Student: The target is an archaeal transcriptional regulator of the ArsR family, possibly just one domain. Its sequence is: MNGGGENLFKAISSDTRLSILESLSEGDKHISGLAREIGISVPVAAKHVKVLEKAKLIERKKFGNTHMIGIKLNNVYSFLDRFAENRKLEVEEGTSLLEALKSVAAVEVKKMGDRIKVVSTDGEEGFYIYEVDGKLSDKTVDEYEFYEDAIVEWKKLIPVTKKRLFVNIKR

The starting design is a helical minibinder: RSERIRAKIDRIFELAEQVPEEYRPDMLRVAARLEGLFEAVAAGGDGDEEAEEELEEIDLYADVLIFILKRLAR

Predicted complex (target, then binder):
Amino acid sequence: MNGGGENLFKAISSDTRLSILESLSEGDKHISGLAREIGISVPVAAKHVKVLEKAKLIERKKFGNTHMIGIKLNNVYSFLDRFAENRKLEVEEGTSLLEALKSVAAVEVKKMGDRIKVVSTDGEEGFYIYEVDGKLSDKTVDEYEFYEDAIVEWKKLIPVTKKRLFVNIKR
Amino acid sequence: RSERIRAKIDRIFELAEQVPEEYRPDMLRVAARLEGLFEAVAAGGDGDEEAEEELEEIDLYADVLIFILKRLAR
Repeated sequence: MNGGGENLFKAISSDTRLSILESLSEGDKHISGLAREIGISVPVAAKHVKVLEKAKLIERKKFGNTHMIGIKLNNVYSFLDRFAENRKLEVEEGTSLLEALKSVAAVEVKKMGDRIKVVSTDGEEGFYIYEVDGKLSDKTVDEYEFYEDAIVEWKKLIPVTKKRLFVNIKR
Repeated sequence: RSERIRAKIDRIFELAEQVPEEYRPDMLRVAARLEGLFEAVAAGGDGDEEAEEELEEIDLYADVLIFILKRLAR
């Protein structure tokens, strides 16, 4: 019962789908192992797995006659896109993305040599990228122009420190 | 149901304050948008089948957001 005892006491949890996501974040599991770990019956686990699978937050992987369940972490994080502000715009042909952004946000730009970079949106300083119809673009916001209907996703990047180097000069 | 979802939203705001500074403004904005959606749907009354389906979706959104926030917290 070591390591497994805490899972048995989770049987009363009202946060079953959260428990499933947390369990799967540790590695792929088959349905019976998942149910046992979080302390619920297999039918209850299957019901919630179906909901999570329909939302594309998990996937089933077949290994012979065994089905493993795995979390789709990239889809879980992109789930936050559902809370993005949606704005509909009508623009003339040849309108730049920068012009379109300025119509819906307070945009601050900075010249970086001969190119323009957006450094703030609505007062939030940050590193920004965009996608058009799900694809990244090499063009700056002033270079991208609309000639067809499009869906633009304006994204703020959040850098994560990978290494911290304490550099000392020998004197 | 509504009480459970409210509790999750309160927990979301608590967790959002605990994430690293670089994530916090964005997470608080998402939390506020989820709360606004919940309050709008909850004000529509309990007998509306569309409201019940929307509440179930909000419940799922809350679970996913709590999961994300717990992974971002240190």

What is the site like?

Tutor: It is mostly helical, with hydrophobic side chains bordered by charged ones. All structures and outcomes here are computed, not measured. Each candidate makes substitutions in the binder and is compared with the baseline, the best design so far.

Student: True or false: glutamine in place of Leu37 and arginine in place of Ile66 would boost affinity.

Tutor: True, predicted affinity rises, giving a new baseline. Arg66 keeps isoleucine's packing against target Leu18 and adds a salt bridge to target Asp15, plausibly because its long stem ends in a positive charge. Gln37 only grazes target Phe83, though neither substitution is tested alone.

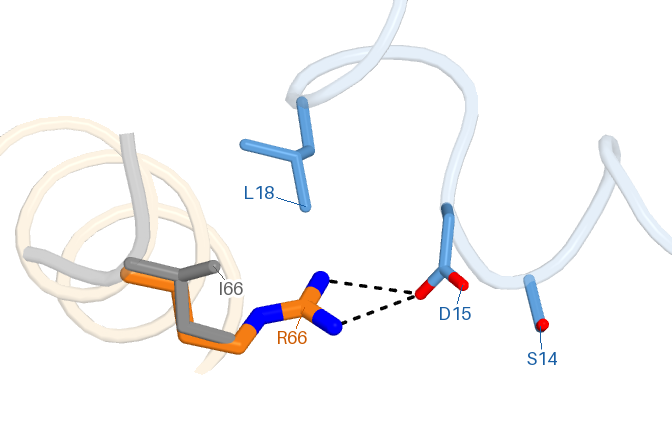
Arginine (orange) replaces Ile66 (gray) near target Ser14, Asp15 and Leu18 (blue). Only one of the repeated predictions is pictured each time, with dashes for its possible hydrogen bonds; the description keeps to bonds found in a majority of the models.

Student: Do phenylalanine in place of Tyr23 and tyrosine in place of Arg71 favour binding?

Tutor: They strongly disfavour it in the prediction. Both positions keep their packing, but their hydrogen bonds vanish: from 23 to the backbone of target Pro159, and from 71 to target Tyr77. Packing alone seems insufficient.

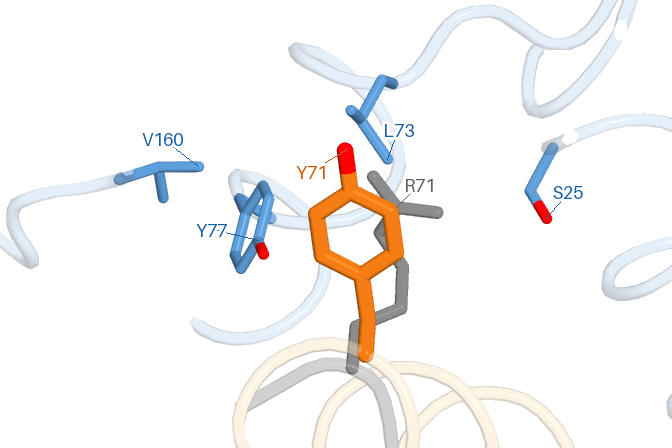
Tyrosine replaces Arg71 near target Leu73 and Tyr77.

Student: True or false: serine in place of Tyr61 and isoleucine in place of Leu65 change binding very little.

Tutor: False; modelled binding improves, and both are kept. Ser61 retains contact with target Phe79 but gives up Arg82 and Phe83. Ile65 now rests against that Phe83, whereas leucine only brushed target Leu80. Binder Leu60 also reaches target Val51, so the helix may sit more snugly.

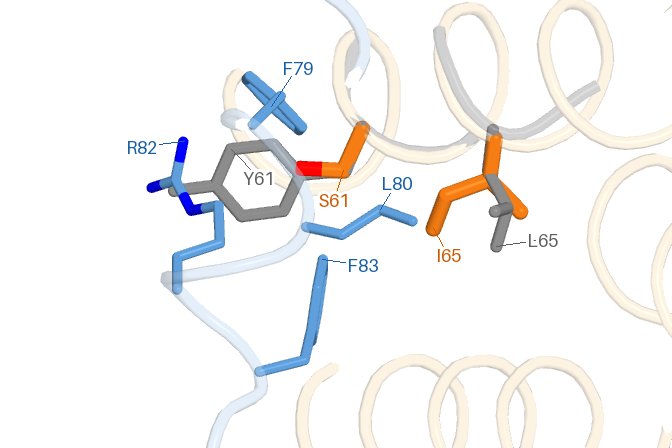
Serine replaces Tyr61 and isoleucine replaces Leu65 near target Phe79 and Phe83.

Student: Would alanine in place of Lys8, leucine in place of Glu22, isoleucine in place of Leu34 and tryptophan in place of Ile68 strengthen the grip?

Tutor: No, the predicted grip is far weaker, with no reliable binding arrangement. Ile68 normally nestles against target Val76, Tyr77 and Leu80, where tryptophan may be too bulky, but the other substitutions could contribute.

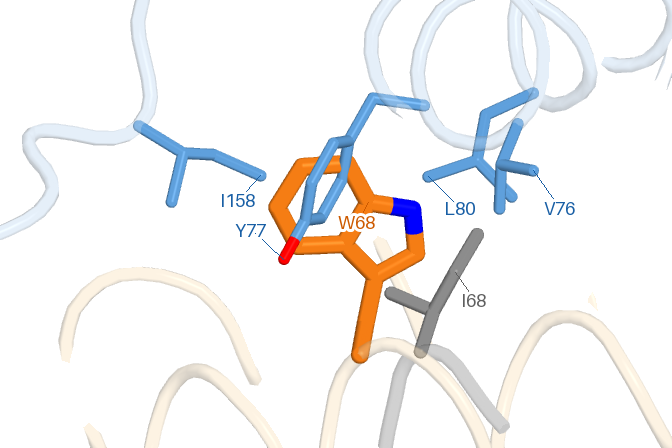
Tryptophan replaces Ile68, overlaid on the baseline pose near target Val76, Tyr77 and Leu80.

Student: Characterise the outcome of threonine in place of Asp26 and valine in place of Ala42.

Tutor: Greatly impaired binding is predicted. Position 26 trades a salt bridge with target Lys156 for a hydrogen bond with target Glu124, while 42 has no stable contact either way. Binder Asp59 and Leu60 lose target Arg17, but these contacts don't reveal which substitution is responsible.

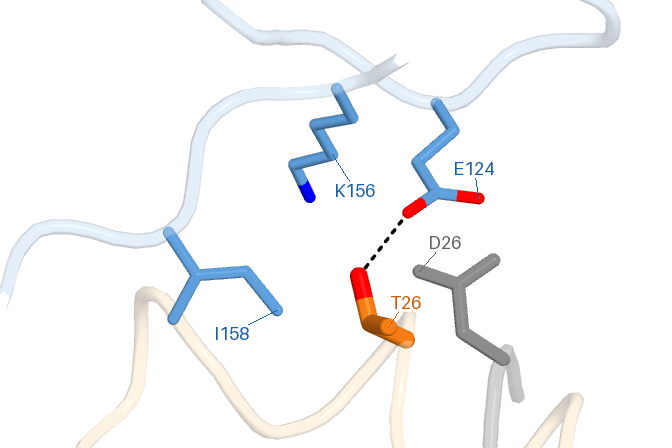
Threonine replaces Asp26 near target Glu124 and Lys156.

Student: With valine in place of Phe67 and asparagine in place of Arg71, would binding remain the same?

Tutor: No, it is expected to fall sharply, and the binder's placement becomes uncertain. Phe67 fills a pocket including target Leu18, Leu21, Ile71, Leu73 and Val76. Valine probably underfills it, and asparagine may not reach target Tyr77.

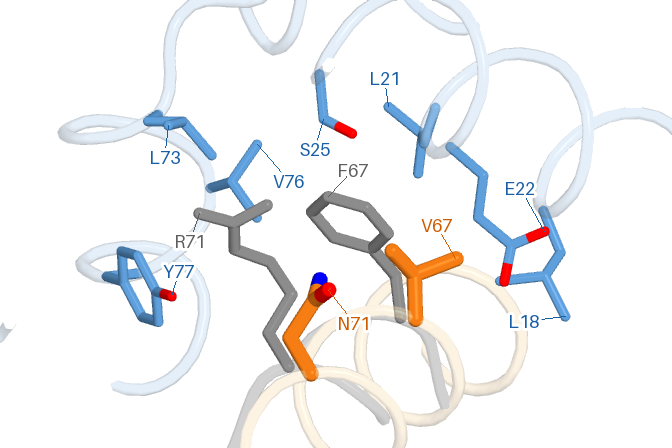
Valine replaces Phe67 and asparagine replaces Arg71, overlaid on the baseline pose near target Leu21, Leu73 and Tyr77.

Student: True or false: lysine in place of Arg33 and alanine in place of Glu53 would raise affinity.

Tutor: False; computed affinity plunges, and no dependable pose emerges. Arg33 lies against target Phe83 and Glu85 and hydrogen-bonds to the former's backbone. Lysine keeps the charge but lacks arginine's flat, branched tip. Glu53 has no lasting target contact, although an indirect effect is possible.

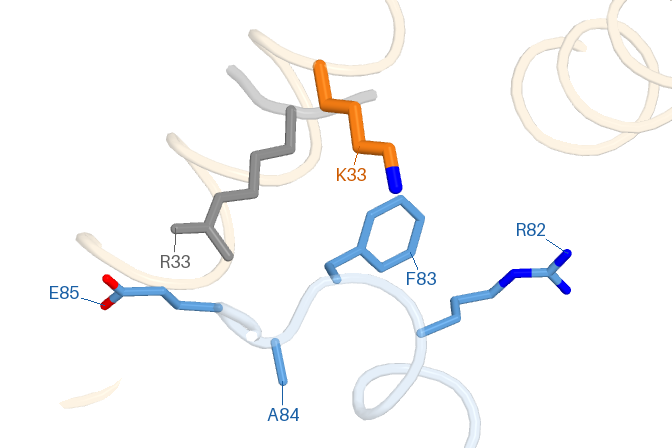
Lysine replaces Arg33, overlaid on the baseline pose near target Phe83 and Glu85.

Student: Comment on leucine in place of Lys8, tyrosine in place of Asp26, leucine in place of Ile68 and methionine in place of Lys70.

Tutor: They disfavour predicted binding. Leu68 keeps the same neighbours, Tyr26 meets target Leu80 and Ile158, and Met70 touches target Leu18. However, salt bridges to target Lys156 and Glu22 disappear, as do hydrogen bonds to target Ser14 and Tyr77. The added hydrophobic contact apparently doesn't compensate.

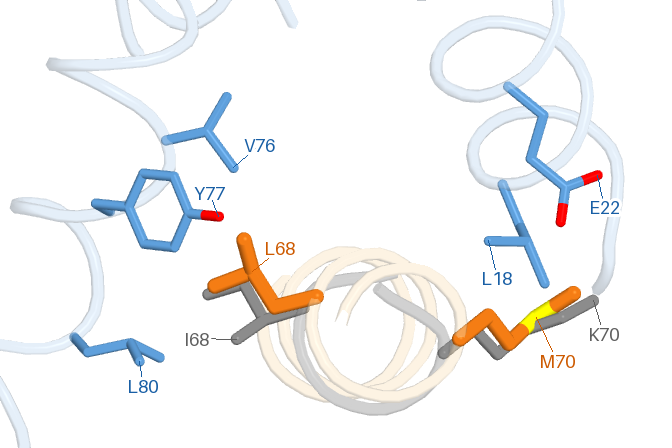
Leucine replaces Ile68 and methionine replaces Lys70 near target Leu18, Glu22 and Tyr77.

Student: True or false: asparagine in place of Lys70 and isoleucine in place of Arg71 make little difference.

Tutor: False; modelled binding deteriorates badly, without a trustworthy pose. Asparagine cannot reproduce lysine's salt bridge to target Glu22, nor isoleucine arginine's hydrogen bond to target Tyr77. Either loss may matter.

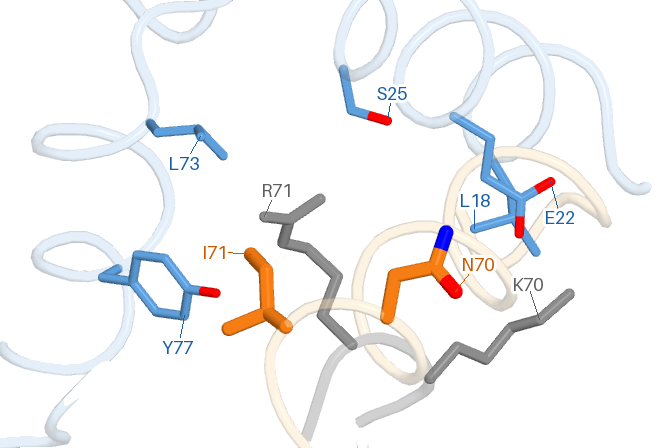
Asparagine replaces Lys70 and isoleucine replaces Arg71, overlaid on the baseline pose near target Glu22 and Tyr77.

Student: Would tyrosine in place of Ser61 and proline in place of Val64 tighten the hold?

Tutor: No, the predicted hold weakens greatly, leaving the pose unresolved. Both baseline residues touch target Phe79. Earlier designs accommodate Tyr61, so suspicion falls more on proline, which disrupts a helix's backbone hydrogen bonding.

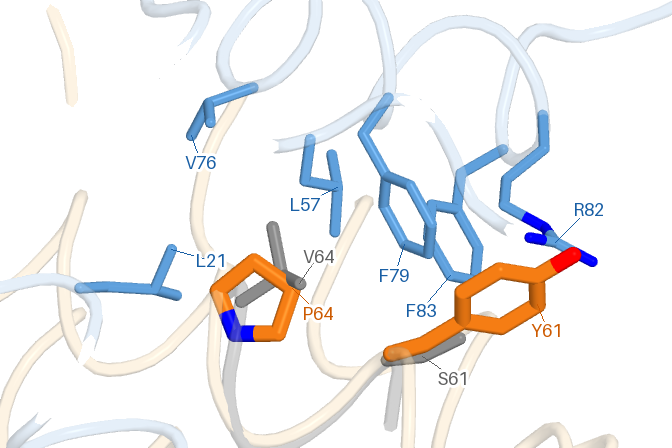
Tyrosine replaces Ser61 and proline replaces Val64, overlaid on the baseline pose near target Phe79 and Phe83.

Student: How would you characterise tyrosine in place of Asp59, proline in place of Asp63, tyrosine in place of Arg66 and aspartate in place of Lys70?

Tutor: Computed binding is severely impaired, with no convincing placement. The substitutions remove the charges paired with target Arg17, Asp15 and Glu22. Asp70 might also repel that glutamate, and proline could kink the helix.

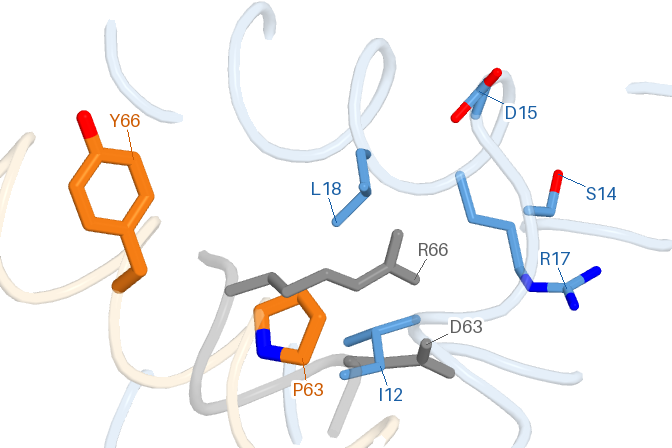
Proline replaces Asp63 and tyrosine replaces Arg66 near target Asp15, Arg17 and Leu18.

Student: Would binding stay level with glutamate in place of Arg4, leucine in place of Glu22, threonine in place of Asp26 and glutamine in place of Arg74?

Tutor: No, predicted binding increases, and this becomes the baseline. Leu22 preserves a backbone hydrogen bond to target Lys156 and adds packing against target Pro159. Thr26 again gives up the salt bridge and hydrogen-bonds to target Glu124, probably easing repulsion between acids. Glu4 skims target Ser14, and Gln74 makes no steady contact. Leu22 and Thr26 each appear in an earlier losing candidate, so their company evidently matters.

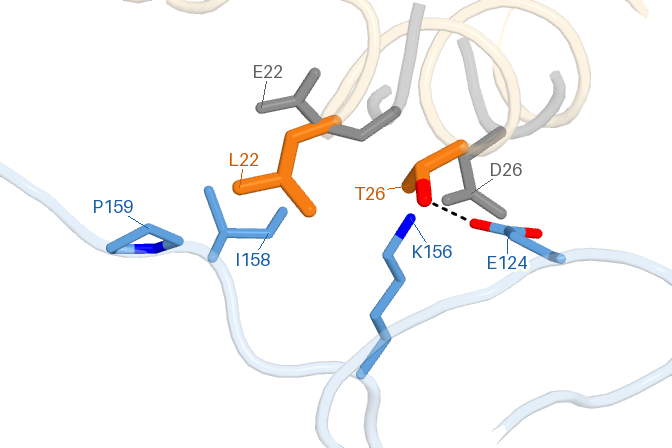
Leucine replaces Glu22 and threonine replaces Asp26 near target Glu124, Lys156 and Pro159.

Student: True or false: phenylalanine in place of Tyr23 and asparagine in place of Asp63 would boost affinity.

Tutor: False; expected affinity drops steeply. Lacking the hydroxyl, Phe23 keeps target Ile158 but loses Pro159. Neutral Asn63 leaves target Arg17 for Leu18, and the salt bridges of binder Asp59 and Arg66 also break, suggesting an interdependent network.

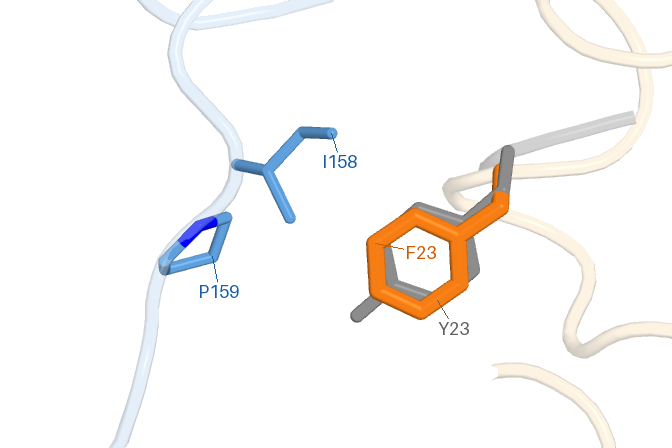
Phenylalanine replaces Tyr23 near target Ile158 and Pro159.

Student: Do histidine in place of Asp63 and tyrosine in place of Phe67 help or hinder binding?

Tutor: They greatly hinder it in the model. His63 loses the salt bridge to target Arg17, as does binder Asp59. Tyr67 retains target Leu18, Leu21 and Val76 but loses the rest of the pocket, perhaps because its hydroxyl suits that greasy space poorly.

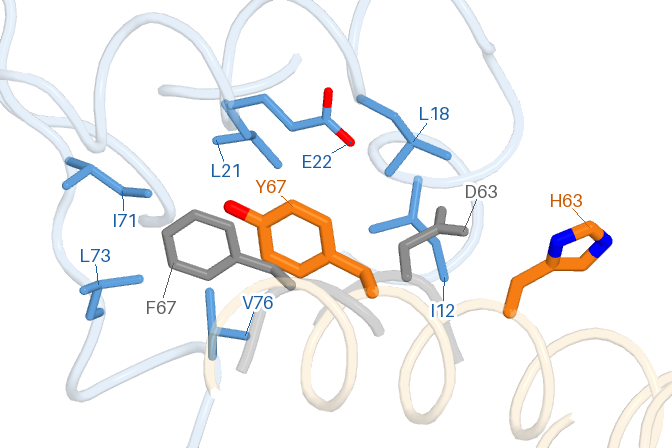
Histidine replaces Asp63 and tyrosine replaces Phe67 near target Leu18, Leu21 and Val76.

Student: True or false: arginine in place of Tyr23 and alanine in place of Ile65 hardly alter binding.

Tutor: False; predicted binding worsens greatly, and no pose is credible. Arginine removes the ring lying against target Ile158 and Pro159, while alanine is probably too short to cover target Phe83.

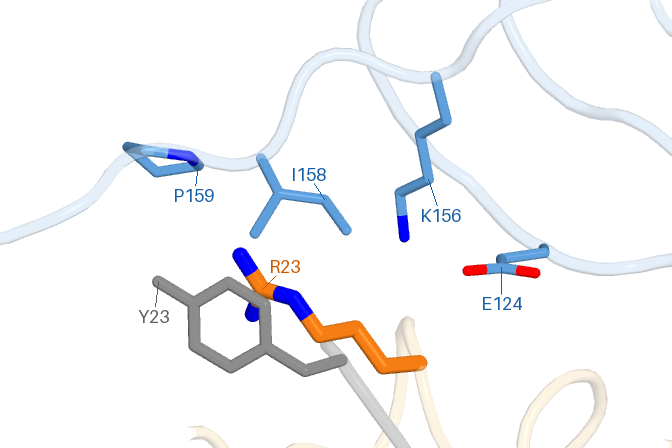
Arginine replaces Tyr23 near target Ile158 and Pro159.

Student: Would glutamine in place of Pro25, glycine in place of Arg33, asparagine in place of Leu60 and valine in place of Phe67 strengthen binding?

Tutor: No, computed binding is far weaker, with the placement in doubt. The baseline residues pack against target Glu124, Phe83, Val51 and the hydrophobic pocket, respectively. Shrinking Phe67 and removing Arg33's side chain probably hurt, though neither is isolated.

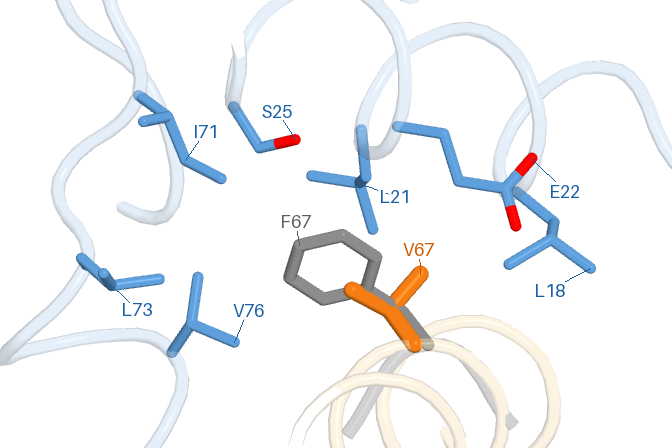
Valine replaces Phe67, overlaid on the baseline pose near target Leu18, Leu21, Leu73 and Val76.

Student: Which design is best overall?

Tutor: The one carrying Glu4, Leu22, Thr26, Gln37, Ser61, Ile65, Arg66 and Gln74. It has a confidently modelled interface and is predicted to bind far better than the start: RSEEIRAKIDRIFELAEQVPELYRPTMLRVAARLEGQFEAVAAGGDGDEEAEEELEEIDLSADVIRFILKRLAQ

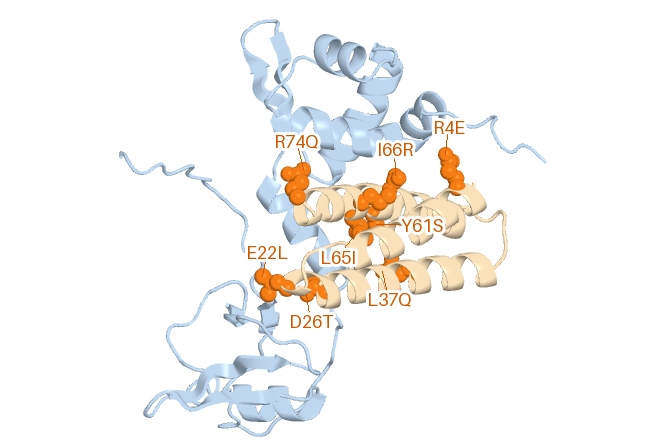
The final complex shows the target in pale blue, the binder in pale orange and side chains differing from the start as orange spheres.

Student: What does this target want from a binder?

Tutor: The predictions favour a hydrophobic centre: binder Phe67 in the pocket around target Leu21, Ile68 against target Val76, Tyr77 and Leu80, and Val64 and Ile65 over target Phe79 and Phe83. Around it they favour matched charges, with binder Asp59 and Asp63 facing target Arg17, Arg66 facing target Asp15, and Lys70 facing target Glu22. Binder Tyr23, Arg33 and Arg71 combine packing with hydrogen bonds, and Leu22 and Thr26 suit the edge near target Pro159 and Glu124.

With substitutions always grouped, individual roles remain inferences. Still, the predictions argue against mid-helix prolines, resizing the central side chains, neutralising those charges around the centre, and seemingly mild swaps that remove a hydrogen-bonding tip.